# Shaping a minibinder against a periplasmic heavy metal sensor

A tyrosine near the end of the target chain offers a binder both an aromatic ring to lean against and a hydroxyl group for hydrogen bonding. It belongs to a bacterial periplasmic heavy metal sensor, at a site that mixes hydrophobic side chains, arginines and exposed loop backbone.

Target sequence: MGRHGHHPEREQFEGRGGFGVRRPLRFLANELGLDEKQVAAFARLLDDLKIERAQAEVDDRRAMADYADSLAGAEFDAARATGAGDRRVRSATQLRDALVRYLGQIHALLSPEQRERLAYLIRAGVLAV

Starting minibinder, 63 residues: HPLTKAEVAAQLEQLRADVDFSALSDESRADFNSGYNSVKNFLRVGDVALAQRLLEFMFEDFQ

The predicted pose of the binder on its target:
């Protein structure tokens, strides 16, 4: 069950985003030693991932509304509940595919030393993917 | 000047107390929360130097 809350005060939900979390690019550039070309490419990739995560958040809200509607009537609306679940599965699949693409582009962009450092930052939790 | 784990944690909580969240955009609030959680994670895994460096960036961004 995670912590509850509608807005960013719910730490686990707000802090769980990986590269699409609104982590300051300036910090990453410093820790990885990114040059200007790498910074520009990284910024674009992070912005693209942020868009994908925002769409997933919209999809989740729609799914929650559908779950609520499936329960509100005199009879359980199983088709609506199934559709809500299917939406969540599609959204998760789209995020997974996008993240794999972005990780591949980041790998190609970085030197071996930068890759090792980024991997450490991810394991330490700075970028919860 | 290297800080201890306890000093980093205390300064993080002081920063949180000093920030006027109602004045921040949604994006800035999300960025703060993400940084706050990351500092806590770095402290949890024992990388106090990394935690301190991120905290210093947060002071620059949120003061």
């Amino acid at each position: 069950m995670g912590r509850h809350g509608h807005h960013p005060e719910r730490e686990q939900f707000e802090g769980r985003g990986g590269f699409g979390v609104r982590r300051p690019l300036r910090f990453l550039a410093n820790e990885l030693g990114l040059d200007e070309k790498q910074v520009a490419a990284f910024a674009r990739l992070l912005d693209d991932l942020k868009i994908e995560r925002a769409q997933a958040e919209v999809d989740d809200r729609r799914a929650m509304a559908d779950y609520a509607d499936s329960l509100a009537g005199a009879e359980f609306d199983a088709a609506r509940a199934t559709g809500a679940g299917d939406r969540r599965v599609r959204s998760a699949t789209q995020l997974r595919d996008a993240l794999v693409r972005y990780l591949g582009q980041i790998h190609a962009l970085l030197s071996p030393e930068q890759r090792e450092r980024l991997a450490y930052l991810i394991r330490a939790g700075v970028l919860a993917v | 000047h290297p800080l201890t784990k306890a000093e980093v944690a205390a300064q993080l909580e002081q920063l949180r107390a000093d920030v006027d969240f109602s004045a921040l955009s949604d994006e800035s609030r999300a960025d703060f929360n993400s940084g706050y959680n990351s500092v806590k994670n770095f402290l949890r895994v024992g990388d106090v130097a990394l935690a301190q460096r991120l905290l210093e960036f947060m002071f620059e961004d949120f003061q």

All structures and binding outcomes described here are computed rather than measured.

At the start, binder helix 2 meets the target's last few residues through S38 and F42, and D47 in the following loop reaches the tyrosine, target Y120. Binder helix 3 lies against target R26, F27, N30 and E31. Each trial makes one swap in the reference, meaning the best design so far.

## 1. S34R

With S34R, the binder is predicted to hold the target less firmly. Binder S34, on helix 2, has no stable partner, and the arginine only grazes target R16. Bringing positive charges together may be unfavorable, but the binder also moves and gains contacts elsewhere, so the cause is uncertain. The swap is dropped.

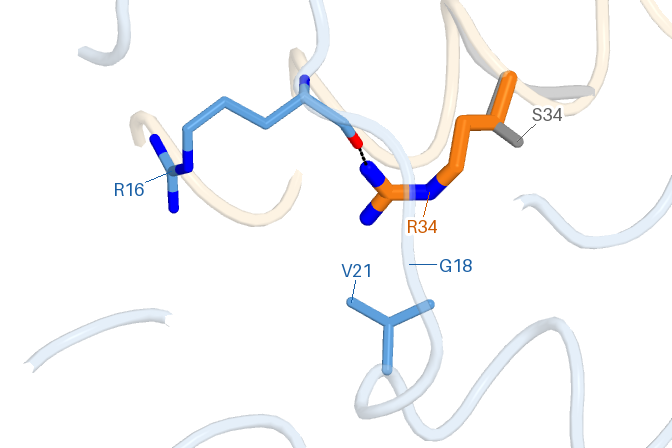
S34R near target R16, G18 and V21, with the old binder overlaid on the new pose, the old side chain gray, the new one orange and target residues blue. The close-ups each come from a single predicted structure, whose polar contacts are dashed; the discussion ignores those that don't recur across predictions.

## 2. D47M

Set against the reference, the D47M variant is predicted to bind far worse. Binder D47 hydrogen-bonds to target Y120, whereas the methionine variant cannot be placed reliably on the target. A carboxylate is a good acceptor for a tyrosine hydroxyl, and losing it probably removes an anchor. D47 stays.

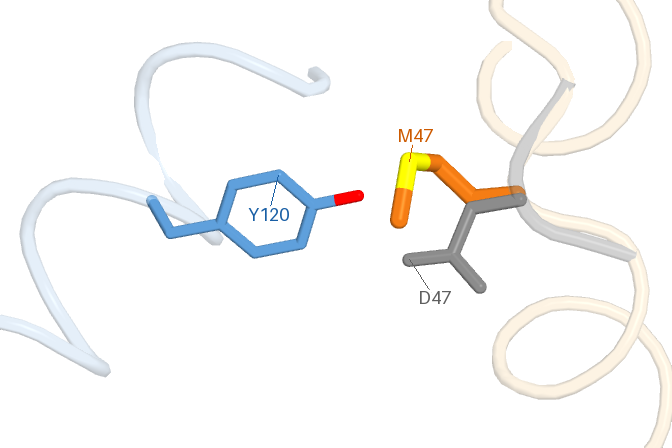
D47M beside target Y120, with the variant overlaid on the earlier pose.

## 3. F57T

Modeling suggests that, upon F57T, the binder loses a great deal of affinity. Binder F57, on helix 3, rests against target R26, F27 and N30; with threonine, no convincing complex emerges. The small, polar side chain presumably cannot cover the surface that the ring does. F57 is retained.

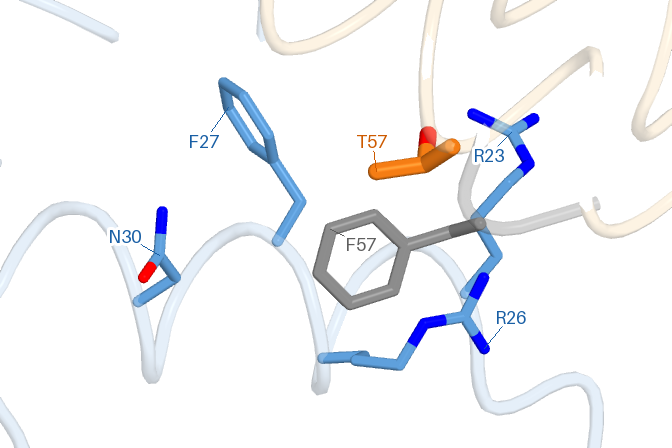
F57T with target R23, R26, F27 and N30.

## 4. A30F

In the presence of A30F, predicted binding appears essentially unaffected. Neither side chain at this helix 2 position keeps contact with the target, so the added ring seems to have nothing to bury itself against. The binder shifts, bringing its F42 against target G125, but the reference stands.

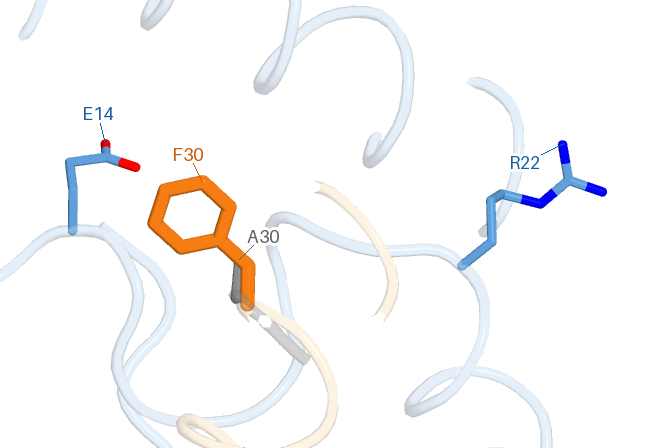
A30F with target E14 and R22.

## 5. N41I

If N41I goes ahead, the reference is expected to remain the better binder, so N41 stays. Asparagine and isoleucine alike only brush target A124 and G125 from helix 2. These local contacts do not explain the loss, though the binder moves and its L50 comes away from target L121, which may contribute.

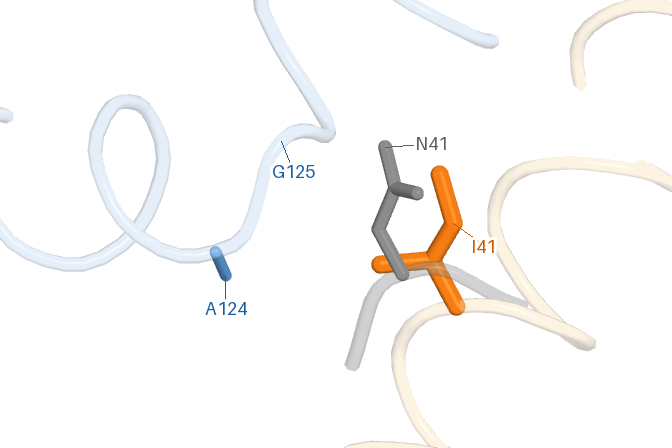
N41I beside target A124 and G125.

## 6. R29W

The computed outcome of R29W for engagement of the target is little change. Binder R29, on helix 2, has no lasting contact, while tryptophan lies against target Q12. In the altered pose, binder F21, N33 and F42 also meet target H6, F13 and F27, respectively. Extra contacts need not improve a design, and the swap is set aside.

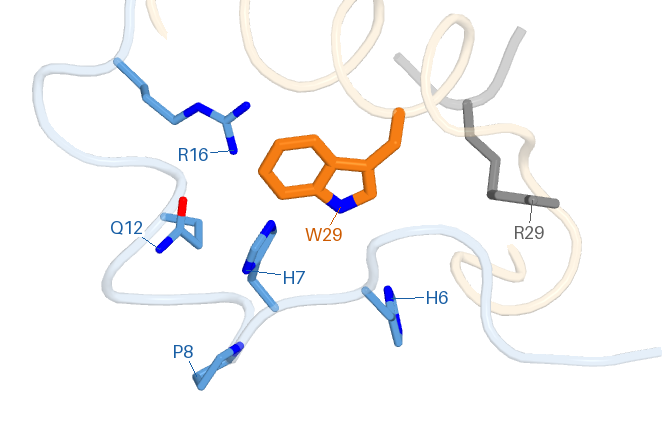
R29W with target H6, H7, P8, Q12 and R16.

## 7. S34Q

With S34Q, the modeled binder holds the target about as firmly as before. Where serine has no regular partner, glutamine hydrogen-bonds to the backbone of target V126. The binder also resettles, its S38 bonding to the backbone of target G125 and its L50 touching target Y120. Why these additions bring no benefit is unclear, and the reference is unchanged.

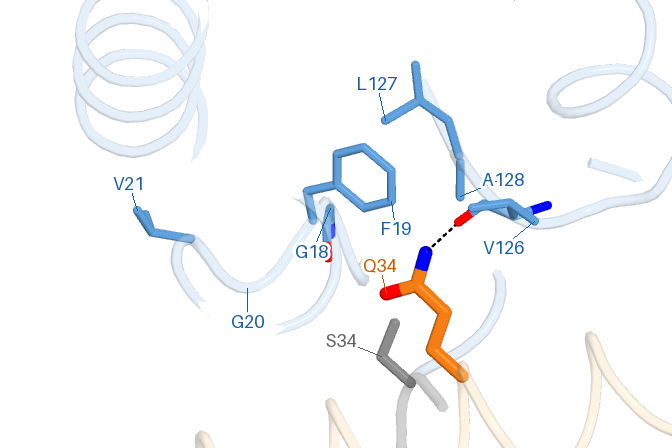
S34Q with target G18 to V21 and V126 to A128.

## 8. L50T

Compared with the reference, the L50T variant is judged better in predicted binding. Binder L50, on helix 3, sits against target E31 and L121; threonine instead hydrogen-bonds to target R117. As the pose adjusts, binder S38 and N41 gain bonds to the backbone of target G125 and A124, respectively, and binder F42 reaches target Y120.

A small polar residue plausibly suits these charged surroundings and may let helix 2 seat better. This variant becomes the reference.

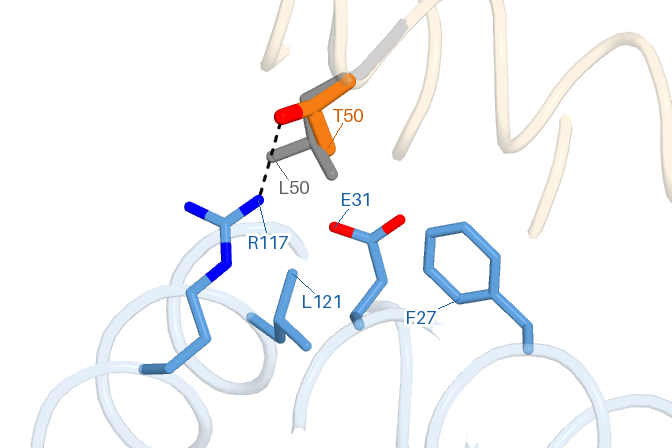
L50T among target F27, E31, R117 and L121, with the old binder overlaid on the new pose.

## 9. D26E

Modeling suggests that, upon D26E, the binder roughly retains its affinity. The pose changes, but neither acid at this helix 2 position engages the target consistently, so the extra length probably has nothing to act on. The swap is not kept.

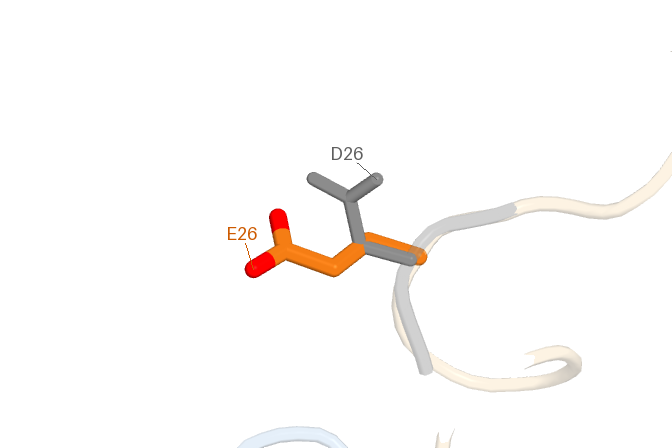
D26E, with the old binder overlaid on the new pose and no target residue near enough to draw.

## 10. D47P

In the presence of D47P, predicted binding appears greatly diminished. Proline cannot reproduce the aspartate's hydrogen bond to target Y120, and the variant finds no dependable placement. Proline may also distort the binder's loop, but methionine fares similarly, so the missing carboxylate is the simpler inference. D47 again stays.

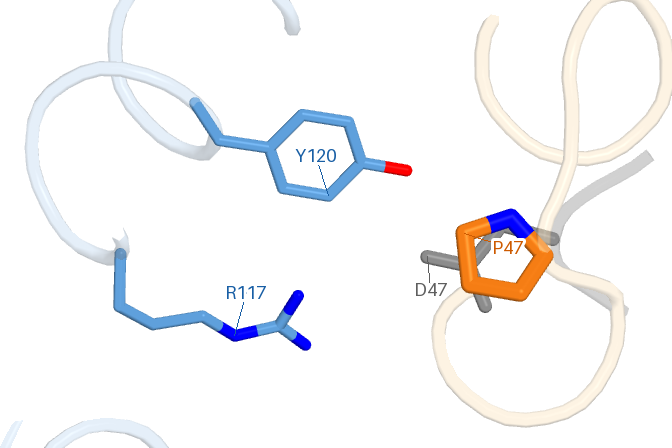
D47P near target R117 and Y120, with the variant overlaid on the earlier pose.

## 11. R29K

If R29K goes ahead, the reference is expected to be roughly matched as a binder. The swap preserves positive charge, and neither side chain maintains a target contact, which likely accounts for the tie. R29 remains.

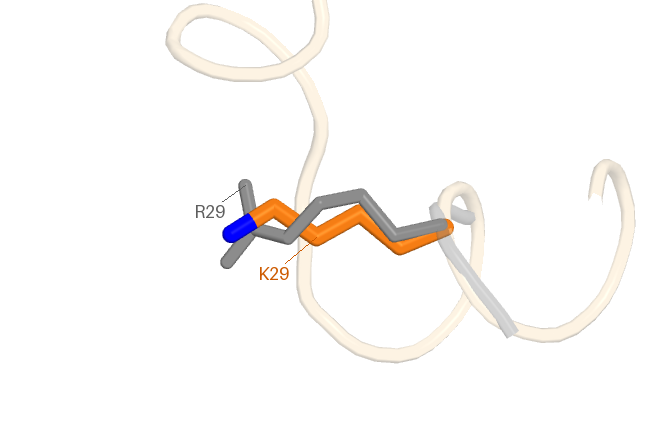
R29K, with the old binder overlaid on the new pose and no target residue within drawing distance.

## 12. D26L

For engagement of the target, the modeled outcome of D26L is no appreciable change. Despite a shift in pose, leucine finds no persistent partner, just like aspartate. Together with D26E, this suggests that charge matters little here. The reference stands.

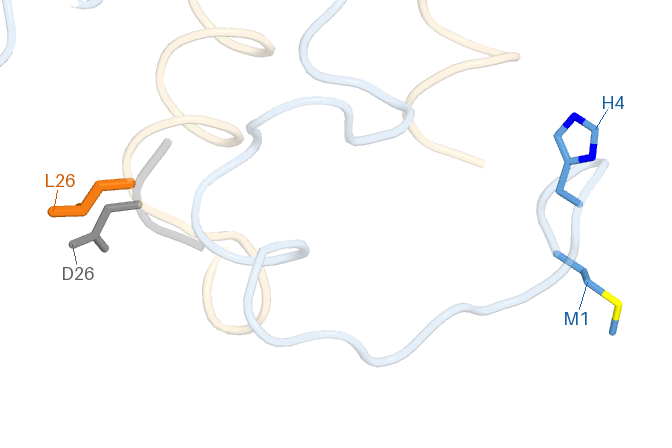
D26L with target M1 and H4.

## 13. S34Q

With S34Q, now made alongside the existing T50, the binder is predicted to hold the target more firmly. In this reference, binder S34 already hydrogen-bonds to the backbone of target G125. The longer glutamine, with its amide, bonds to the backbone of both G125 and V126, and the swap is carried forward.

Only L50T separates this background from that of trial 7, where the same swap is neutral. It may position helix 2 so that glutamine can make better use of the target loop.

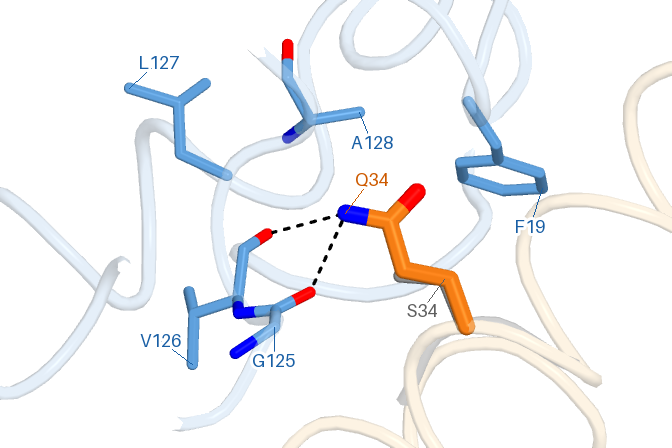
S34Q with target F19 and G125 to A128.

## 14. N41W

Weighed against the reference, the N41W variant has better predicted binding. Binder N41 touches target A124 and hydrogen-bonds to its backbone. Tryptophan gives up that bond but spreads across target Y120, R123 and A124.

The broad ring probably repays the lost bond by burying more surface. Isoleucine's loss in trial 5, albeit in an earlier background, suggests that hydrophobicity without this reach is insufficient. W41 joins the reference.

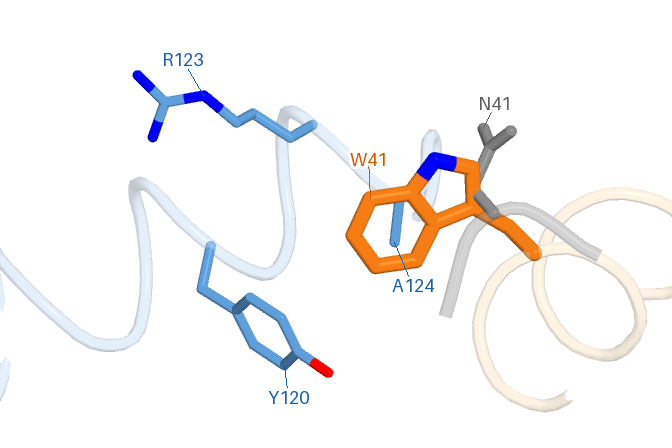
N41W with target Y120, R123 and A124.

## 15. F42L

Modeling suggests that, upon F42L, the binder loses affinity. Binder F42, on helix 2, nestles among target Y120, L121, A124 and V126, of which leucine keeps only Y120 and A124. Farther away, binder D61 and F62 stop resting against target R23. Leucine apparently underfills the hydrophobic patch, and F42 is retained.

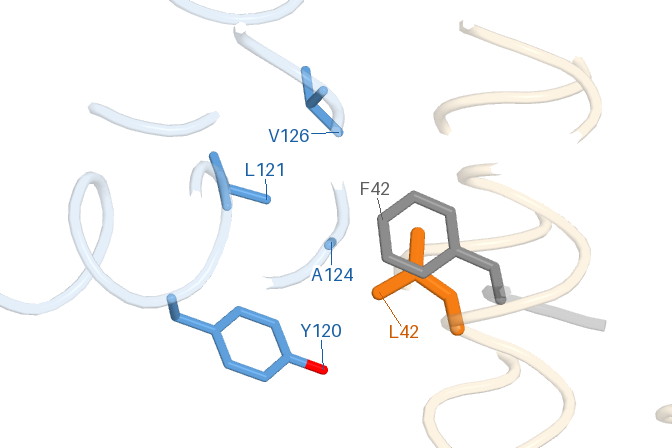
F42L among target Y120, L121, A124 and V126.

## 16. F59I

In the presence of F59I, computed binding appears about the same. The binder moves, but neither residue has a sustained target contact. Although F59 shares helix 3 with F57, it seems to lie outside the binding face. The swap is left out.

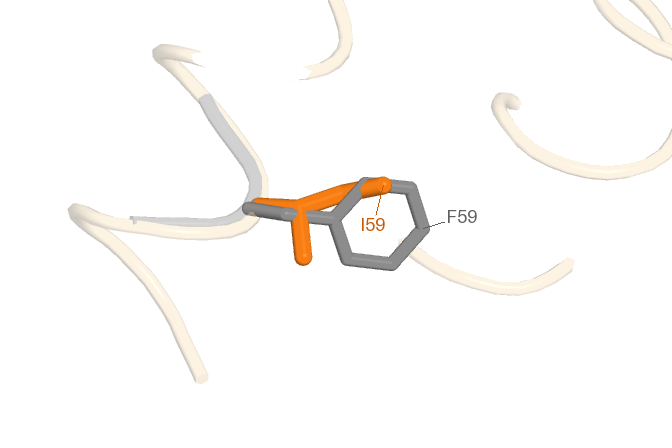
F59I, with the old binder overlaid on the new pose and no target residue close enough to show.

## What this target wants from a binder

The best design carries L50T, S34Q and N41W. It is predicted to bind far better than the starting design, and its interface is modeled with confidence.

Final sequence: HPLTKAEVAAQLEQLRADVDFSALSDESRADFNQGYNSVKWFLRVGDVATAQRLLEFMFEDFQ

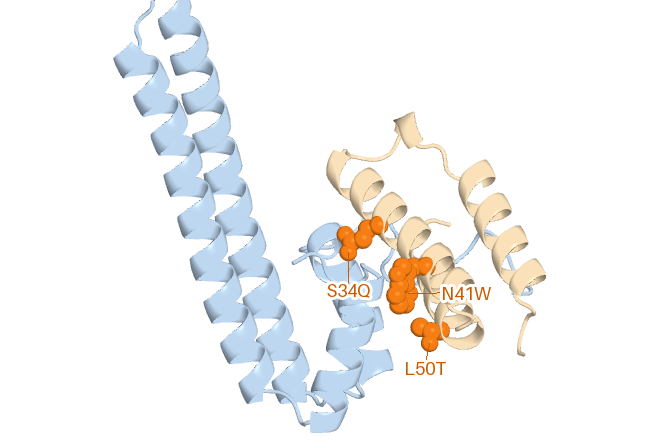
The whole final complex, with the target pale blue, the binder pale orange and the side chains from S34Q, N41W and L50T as orange spheres.

The predictions favor a binder that surrounds target Y120, with aspartate at binder position 47 for hydrogen bonding and large aromatic rings at 41 and 42 to cover the tyrosine and its neighbors. Nearby, they favor polar side chains: a small one, T50, facing target R117 and, once that is present, Q34 reaching the backbone of target G125 and V126. Binder S38 bonds to the same stretch of backbone, although no trial tests it.

On binder helix 3, the predictions favor an aromatic ring at 57 against target R26, F27 and N30. Around it, binder L54 contacts target F27, while salt bridges join binder R53 to target E31 and binder E60 and D61 to target R26. From helix 2, binder E27 and D31 pair with target K50 and R23, respectively. The individual worth of these surrounding contacts is untested.

The swaps to avoid, by these predictions, are those that remove the carboxylate at 47, shrink the rings at 42 or 57, or introduce arginine at 34 or isoleucine at 41. Those tried at binder positions 26, 29, 30 and 59 make little difference.